Sequence variants of a minibinder against an EVE domain-containing protein

The target is an EVE domain-containing protein from Actinomycetospora.

Target sequence: MVGHWVWVVGPDCYLDDDGSEHPKLAPGAPAMRWACHRDTRPGDLAVLYRSQRAKDLAYLLRATSEPAHEPGPRPWNCGAQVVERFERPVPLADLRADPVTATWPALRASFVRTGAPVPDDVWERLMEMRR

Starting binder sequence: QTPAELRDEVEAVREAAEDHLREFLESPRAQGSARAREGAHRFLAALQRRESPEVIQALLDEYPDELFSYEAVLALKTLVRLQRE

The two are predicted to dock like this:
């Protein structure tokens, strides 16, 4: 079964120096290392929550490696590649208004923890909302 | 969002901030900086005592964001914002 995750990033990750969207997040850009849950497996999917300024879900990523452990505050990371930039990012306000996504524990904790799981019913609804 | 849902969210964010600060204190950056350890312990004490958002904001103003992990700072700022809104 493919794992579904939410990864949380700040503006320094998703914005370039001029305030435009960072080109490293373009679909098809080379895979990079991402802080992740220790149970992440290659082929797992993550939605990327842009914290603080954008406050939305804007990207889908696919894990390309097993998680690796490194000492520090984010001890687990994996390779992953951006597979989609949502044409219409899903704003936090819409997530709170939807009766399915409103139940999502990560949302109810204000997306302050990266690498949280996305329940199956929430994931299905997110895939609809992004269209 | 109901007032009860907001209170639950505030508590979840407070718990996350405490967890992130404890994890940060185990990191090499915290162990290499007396100022970072002092700040993290002051934040933890304020969180555990459920101090007002003004107290947390004053600590955020006193310590540069870069002393701490991104996750800790994000959770602390989120906590202040939720309680003022």
């Amino acid at each position: 079964m493919v794992g579904h995750w939410v990864w949380v990033v700040g503006p320094d990750c998703y914005l370039d120096d001029d305030g435009s969207e960072h080109p490293k997040l373009a679909p098809g850009a080379p895979a990079m290392r991402w802080a992740c849950h220790r149970d992440t497996r290659p082929g797992d999917l993550a939605v990327l929550y842009r914290s603080q300024r954008a406050k939305d879900l804007a990207y889908l990523l696919r894990a390309t490696s097993e998680p690796a452990h490194e000492p520090g505050p984010r001890p687990w990371n994996c390779g992953a590649q951006v597979v989609e930039r949502f044409e219409r990012p899903v704003p936090l306000a819409d997530l709170r208004a939807d009766p399915v996504t409103a139940t999502w524990p990560a949302l109810r904790a204000s997306f302050v923890r990266t690498g949280a799981p996305v329940p199956d019913d929430v994931w299905e609804r997110l895939m609809e909302m992004r269209r | 969002q109901t007032p009860a849902e907001l209170r639950d969210e505030v508590e979840a964010v407070r718990e996350a901030a405490e967890d992130h600060l404890r994890e940060f204190l185990e990191s090499p950056r915290a162990q290499g900086s007396a100022r970072a350890r002092e700040g993290a312990h002051r934040f933890l004490a304020a969180l555990q005592r459920r101090e007002s958002p003004e107290v947390i904001q004053a600590l955020l103003d006193e310590y540069p964001d870069e002393l701490f992990s991104y996750e800790a700072v994000l959770a602390l700022k989120t906590l202040v914002r939720l309680q003022r809104e």

All structures and effects are computed rather than measured, with each effect drawn from a comparison of predicted interfaces.

The first candidate carries Ala16Glu in helix 1 of the binder and is predicted to bind far more weakly than the starting design, which remains the template. Ala16 rests against target Val112 and Arg113, whereas the mutant cannot be placed reliably. Although glutamate could in principle pair with the arginine, a charge beside the nonpolar valine may be too costly.

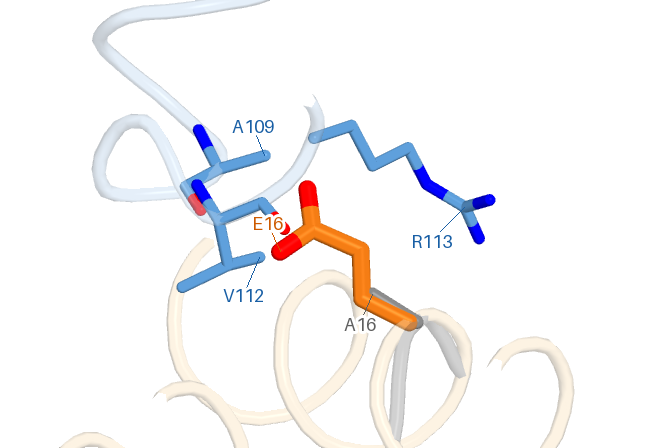
Ala16Glu overlaid on the template pose, with the old side chain in gray, the new one in orange, and target Ala109, Val112 and Arg113 in blue. Here and below, any dashes link polar atoms that lie close in one sampled model; a bond that most other predictions lack is treated as absent in the text.

With Arg81Leu, in binder helix 5, predicted affinity decreases sharply. Arg81 lies near the like-charged target Lys55, yet removing this apparent repulsion leaves no dependable binding mode. The template's contacts do not explain the loss.

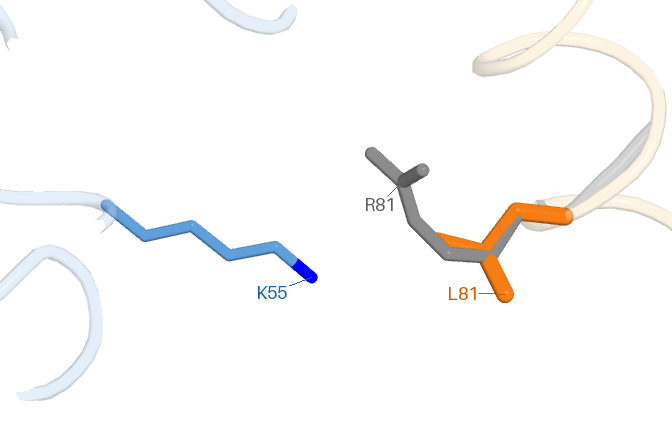
Arg81Leu overlaid on the template pose, with target Lys55.

The helix 1 mutation Ala12Met has a large positive predicted effect. Ala12 touches target Ala109, while the longer methionine lies against target Arg113, and the binder shifts. Binder Glu15 and Glu23 gain salt bridges to target Arg113 and Arg74, respectively, and binder Tyr70 trades target Val9 for Gln52. Binder Glu9 loses its contacts with target Arg108 and Ser110. The flexible, nonpolar methionine plausibly suits the aliphatic stem of the arginine, although the repositioning may also contribute. This candidate becomes the template.

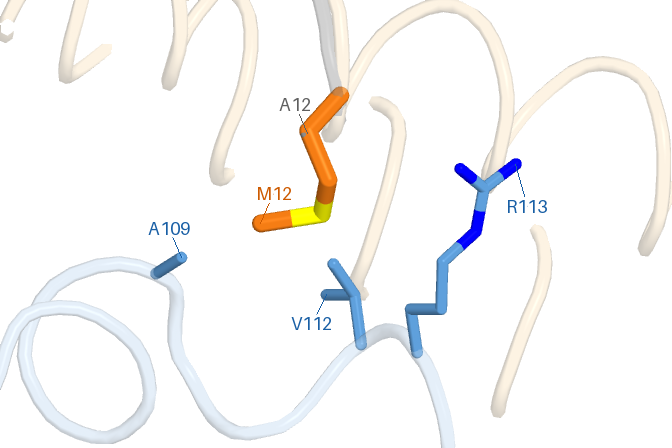
Ala12Met with the previous binder overlaid on the new pose, showing target Ala109, Val112 and Arg113.

Combining Tyr70Glu and Thr78Glu in helix 5 gives a much poorer predicted binder. In the template, Tyr70 contacts target Gln52, and Thr78 sits against target Ala109 and Ser110, hydrogen bonding to the serine. The double mutant has no well-defined placement, and this comparison alone cannot assign the loss to either glutamate.

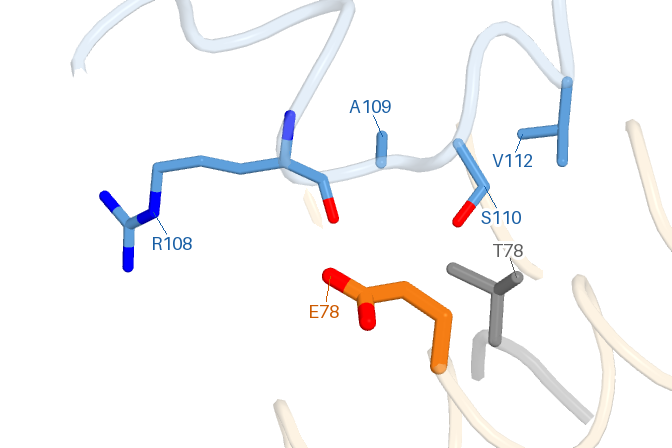
Thr78Glu with target Arg108, Ala109, Ser110 and Val112.

Ala16Val increases predicted affinity. Valine keeps the alanine's contacts with target Val112 and Arg113, and its two extra methyl groups probably fill the space more fully. The gain comes despite three losses: binder Val13 no longer packs against target Val112, binder His20 loses its hydrogen bond to that residue's backbone, and binder Asp19 loses its salt bridge to target Arg113. The mutation is carried forward.

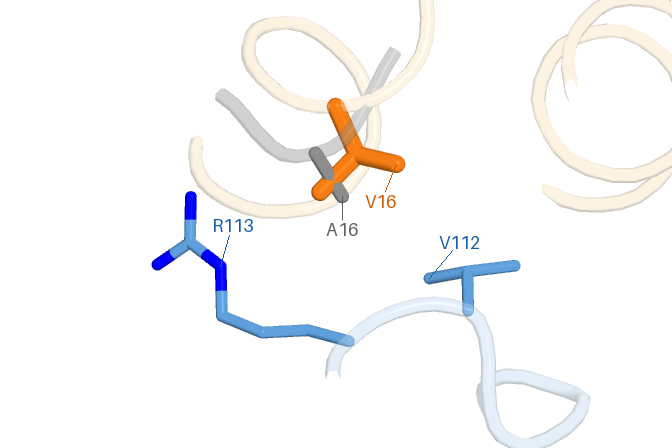
Ala16Val with target Val112 and Arg113.

The Val13Met candidate is predicted to bind much more weakly. Val13, in helix 1, only grazes target Ala109 and Val112, and with methionine no reliable complex emerges. A residue that makes little contact may still lack room for a longer side chain.

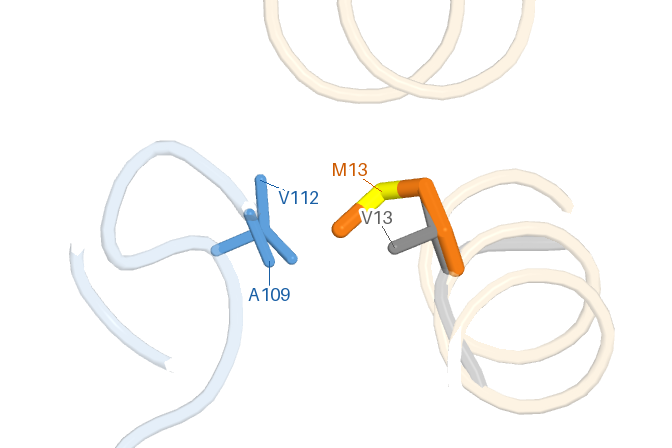
Val13Met overlaid on the template pose, with target Ala109 and Val112.

For Val13Ile together with Tyr70Lys, the predicted effect is strongly negative. The pair enlarges the residue beside target Ala109 and Val112 and replaces the ring against target Gln52 with a positive charge. The binder's position becomes uncertain, and either mutation or both could be responsible.

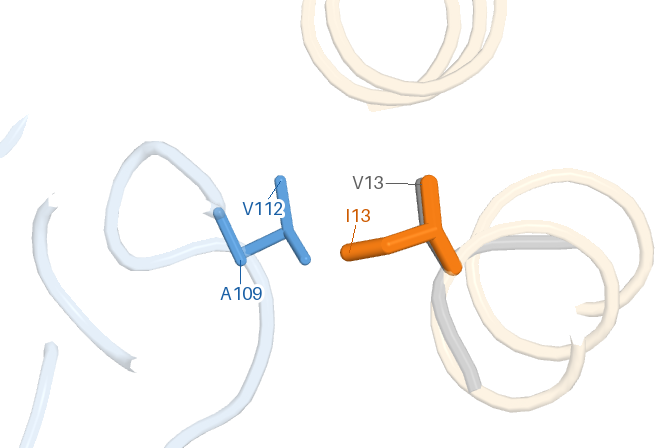
Val13Ile overlaid on the template pose, with target Ala109 and Val112.

Gln1Met, in the binder's N-terminal loop, leaves predicted affinity essentially unchanged. A hydrogen bond to target Arg108 gives way to packing against target Pro105 and Arg108, while binder Glu9 loses contact with target Ala109. These changes may offset one another, and the template keeps Gln1.

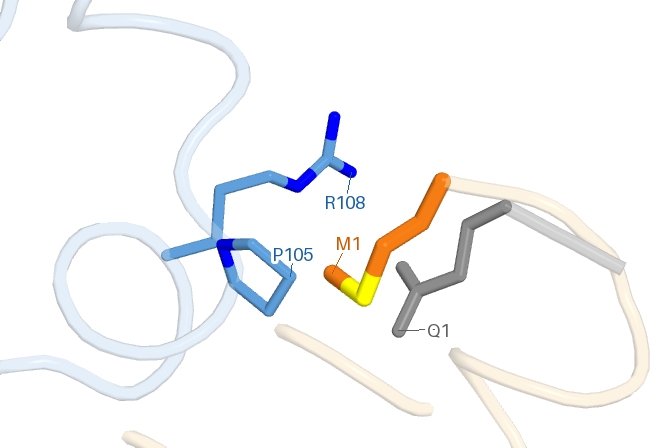
Gln1Met with target Pro105 and Arg108.

Tyr70Leu yields a far poorer predicted binder. Tyrosine leans on target Gln52, whereas the leucine candidate finds no convincing orientation. A purely aliphatic side chain may be a poor match for this polar part of the target.

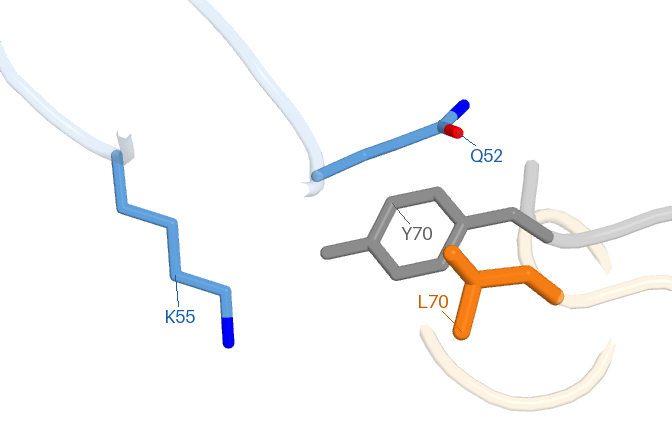
Tyr70Leu with target Gln52 and Lys55.

The predicted effect of Glu71Met, in helix 5, is neutral. Glu71 has no persistent partner on the target, and methionine reaches target Val112. The added nonpolar contact brings no evident benefit, and the mutation is not retained.

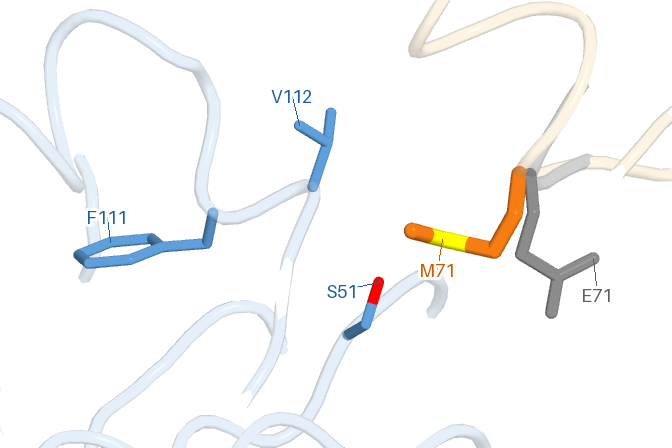
Glu71Met with target Ser51, Phe111 and Val112.

With Arg81Met, predicted affinity decreases greatly. In the current template, Arg81 hydrogen bonds to target Ser110 and to the backbone of target Arg108, but the mutant has no trustworthy placement. Methionine, like the leucine tried earlier, has no side-chain hydrogen bond donor, which suggests that the arginine's polar head matters here.

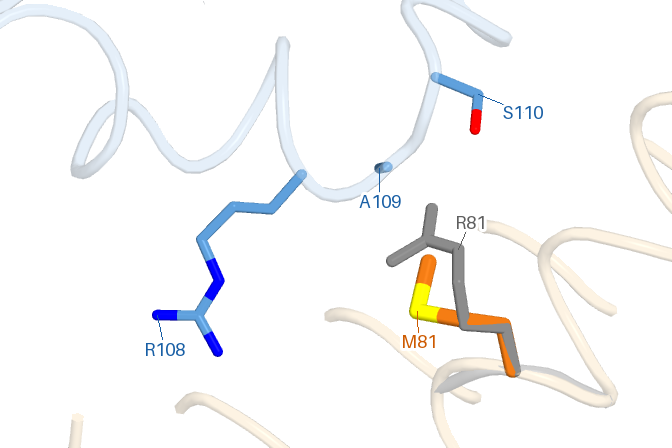
Arg81Met overlaid on the template pose, with target Arg108, Ala109 and Ser110.

The candidate bearing Met12Arg is predicted to bind far more weakly. Met12 now covers both target Val112 and Arg113, and with arginine the binding mode is unresolved. A likely reason is that the mutation brings a positive charge up against a nonpolar residue and another arginine.

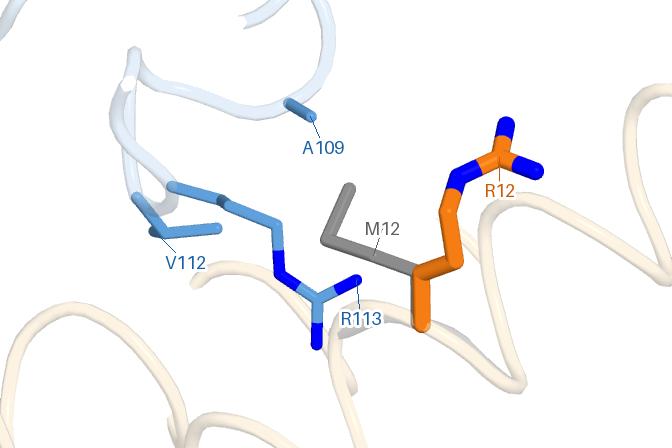
Met12Arg overlaid on the template pose, with target Ala109, Val112 and Arg113.

Val16Leu has a large negative predicted effect. Valine fits against target Val112 and Arg113, while the leucine candidate cannot be positioned with confidence. Both residues are nonpolar, so shape is the probable cause: leucine branches farther from the backbone and may put its bulk where the target cannot accommodate it.

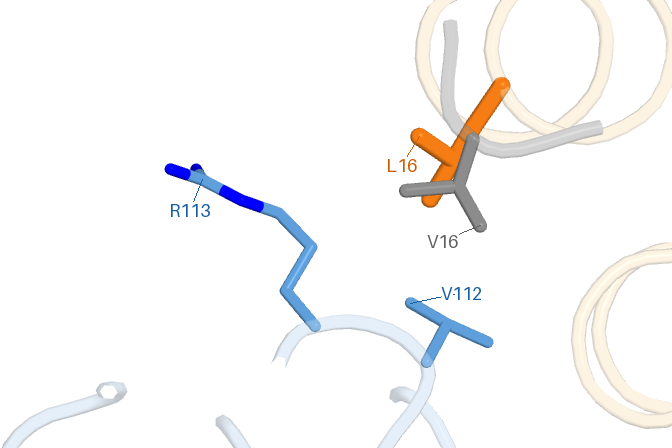
Val16Leu with target Val112 and Arg113.

Met12Glu makes a much poorer predicted binder. The methionine's packing against target Val112 and Arg113 is replaced by a backbone hydrogen bond to that arginine, with no salt bridge, and binder Val13 regains contact with target Val112. Since charges of both signs fare badly, position 12 appears to depend on nonpolar packing.

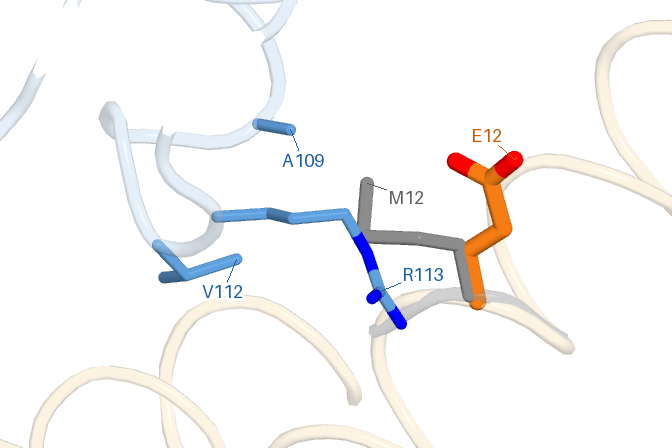
Met12Glu with target Ala109, Val112 and Arg113.

When Met12Trp is paired with Glu85Asp in the C-terminal loop, predicted affinity decreases steeply. Tryptophan keeps the contacts with target Val112 and Arg113 and adds Ala109, but the shorter aspartate loses the salt bridge that Glu85 makes to target Arg108. Binder Val13 also gains contact with target Val112, and binder Glu9 parts from target Ala109. The bulky ring, the lost ion pair or both may account for the result.

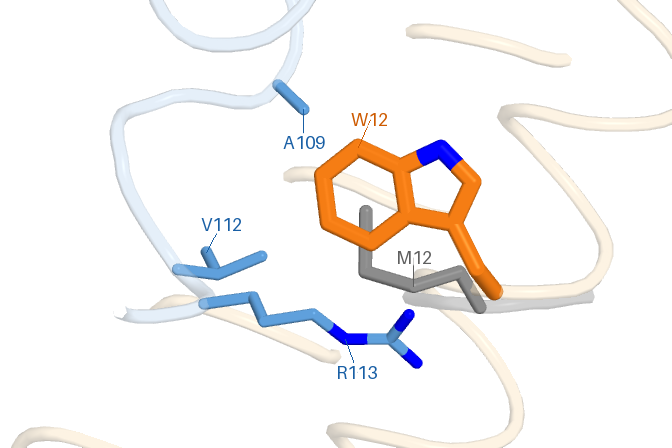
Met12Trp with target Ala109, Val112 and Arg113.

The candidate combining Gln1Met and Glu9Leu is predicted to bind more tightly. Met1 again exchanges a hydrogen bond to target Arg108 for packing against target Pro105 and Arg108. In helix 1, Leu9 keeps the glutamate's contact with target Ala109 and adds Pro105, matching a nonpolar side chain to two nonpolar partners. Because Gln1Met alone is neutral on the same template, the gain probably comes from Leu9, by itself or in concert with Met1. Both mutations enter the template.

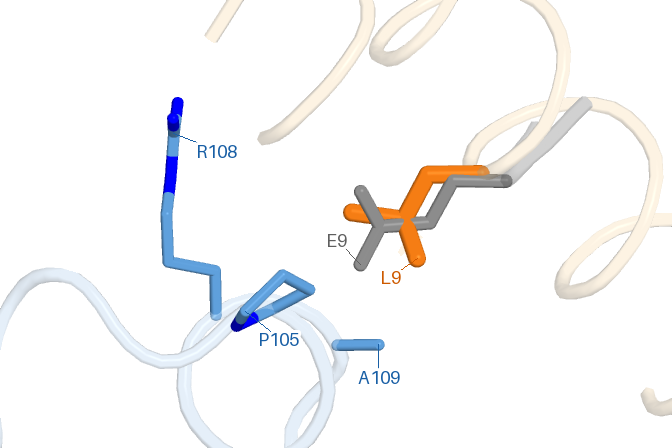
Glu9Leu with target Pro105, Arg108 and Ala109.

Val16Gln produces no appreciable change in predicted affinity. Like valine, glutamine lies against target Val112 and Arg113. Binder Glu15 loses its salt bridge to target Arg113, while binder Glu23 gains one to target Arg74. Tolerance of this longer, neutral residue suggests that glutamate's charge and leucine's shape, rather than length, explain the earlier losses, although the templates differ. Val16 stays.

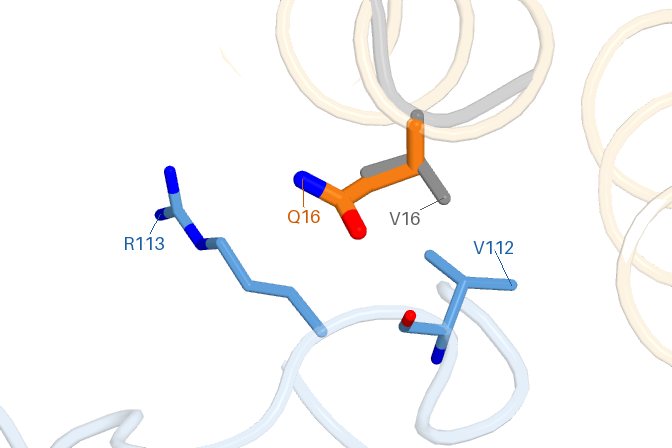
Val16Gln with target Val112 and Arg113.

Tyr70Glu on its own gives a predicted binder comparable to the template. Glutamate preserves the contact with target Gln52 and forms a salt bridge to target Arg53. In addition, binder Glu71 hydrogen bonds to target Gln52, and binder Leu82 meets target Arg108. This result points to Thr78Glu as the likelier cause of the loss when the two were combined, though the template has since changed. Tyr70 is retained.

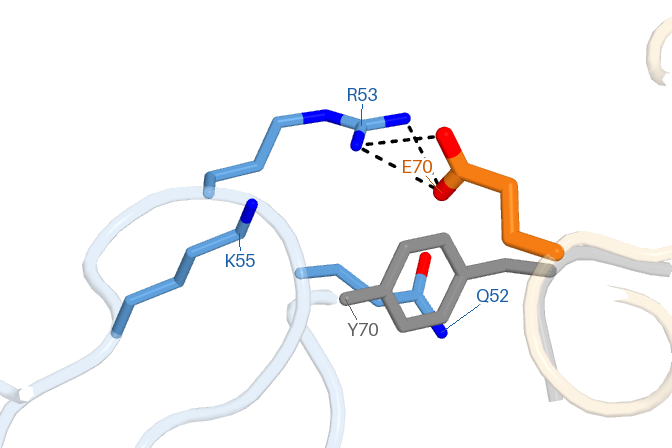
Tyr70Glu with target Gln52, Arg53 and Lys55.

The best design overall carries Gln1Met, Glu9Leu, Ala12Met and Ala16Val. It has a confidently modelled interface and is predicted to bind far more tightly than the starting design.

Final binder sequence: MTPAELRDLVEMVREVAEDHLREFLESPRAQGSARAREGAHRFLAALQRRESPEVIQALLDEYPDELFSYEAVLALKTLVRLQRE

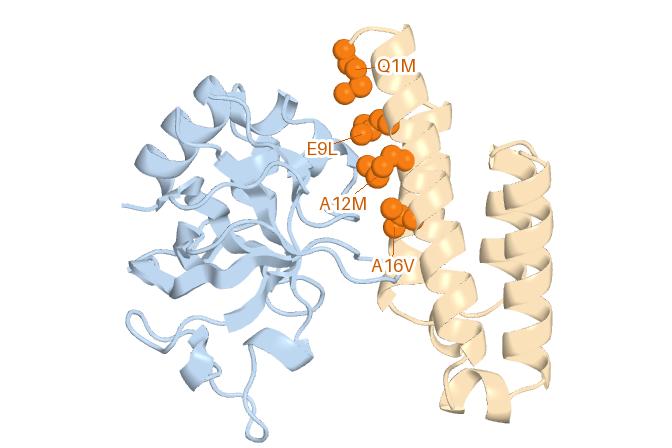
The final complex, with the target in pale blue, the binder in pale orange, and side chains that differ from the starting design as orange spheres.

Against this target, the predictions favor a nonpolar face on binder helix 1 that covers target Pro105, Ala109, Val112 and Arg113. Methionine is preferred at binder position 12, leucine at 9 (tested alongside Met1), and valine at 16, where glutamine does about as well. Polar contacts surround this patch: binder Glu15 and Glu85 pair with target Arg113 and Arg108, respectively, and binder Thr78 and Arg81 hydrogen bond to target Ser110, with Arg81 also reaching the backbone of target Arg108. Binder Leu74, which is never varied, adds packing against target Ser110 and Val112. Binder position 70 accepts tyrosine or glutamate beside target Gln52.

In the binder, the predictions disfavor either charge at position 12, glutamate or leucine at 16, methionine at 13, leucine at 70, and nonpolar replacements for Arg81. Glutamate at 78 is probably also best avoided. Ile13, Lys70, Trp12 and Asp85 occur only in double mutants with much lower predicted affinity, so their individual effects remain unknown.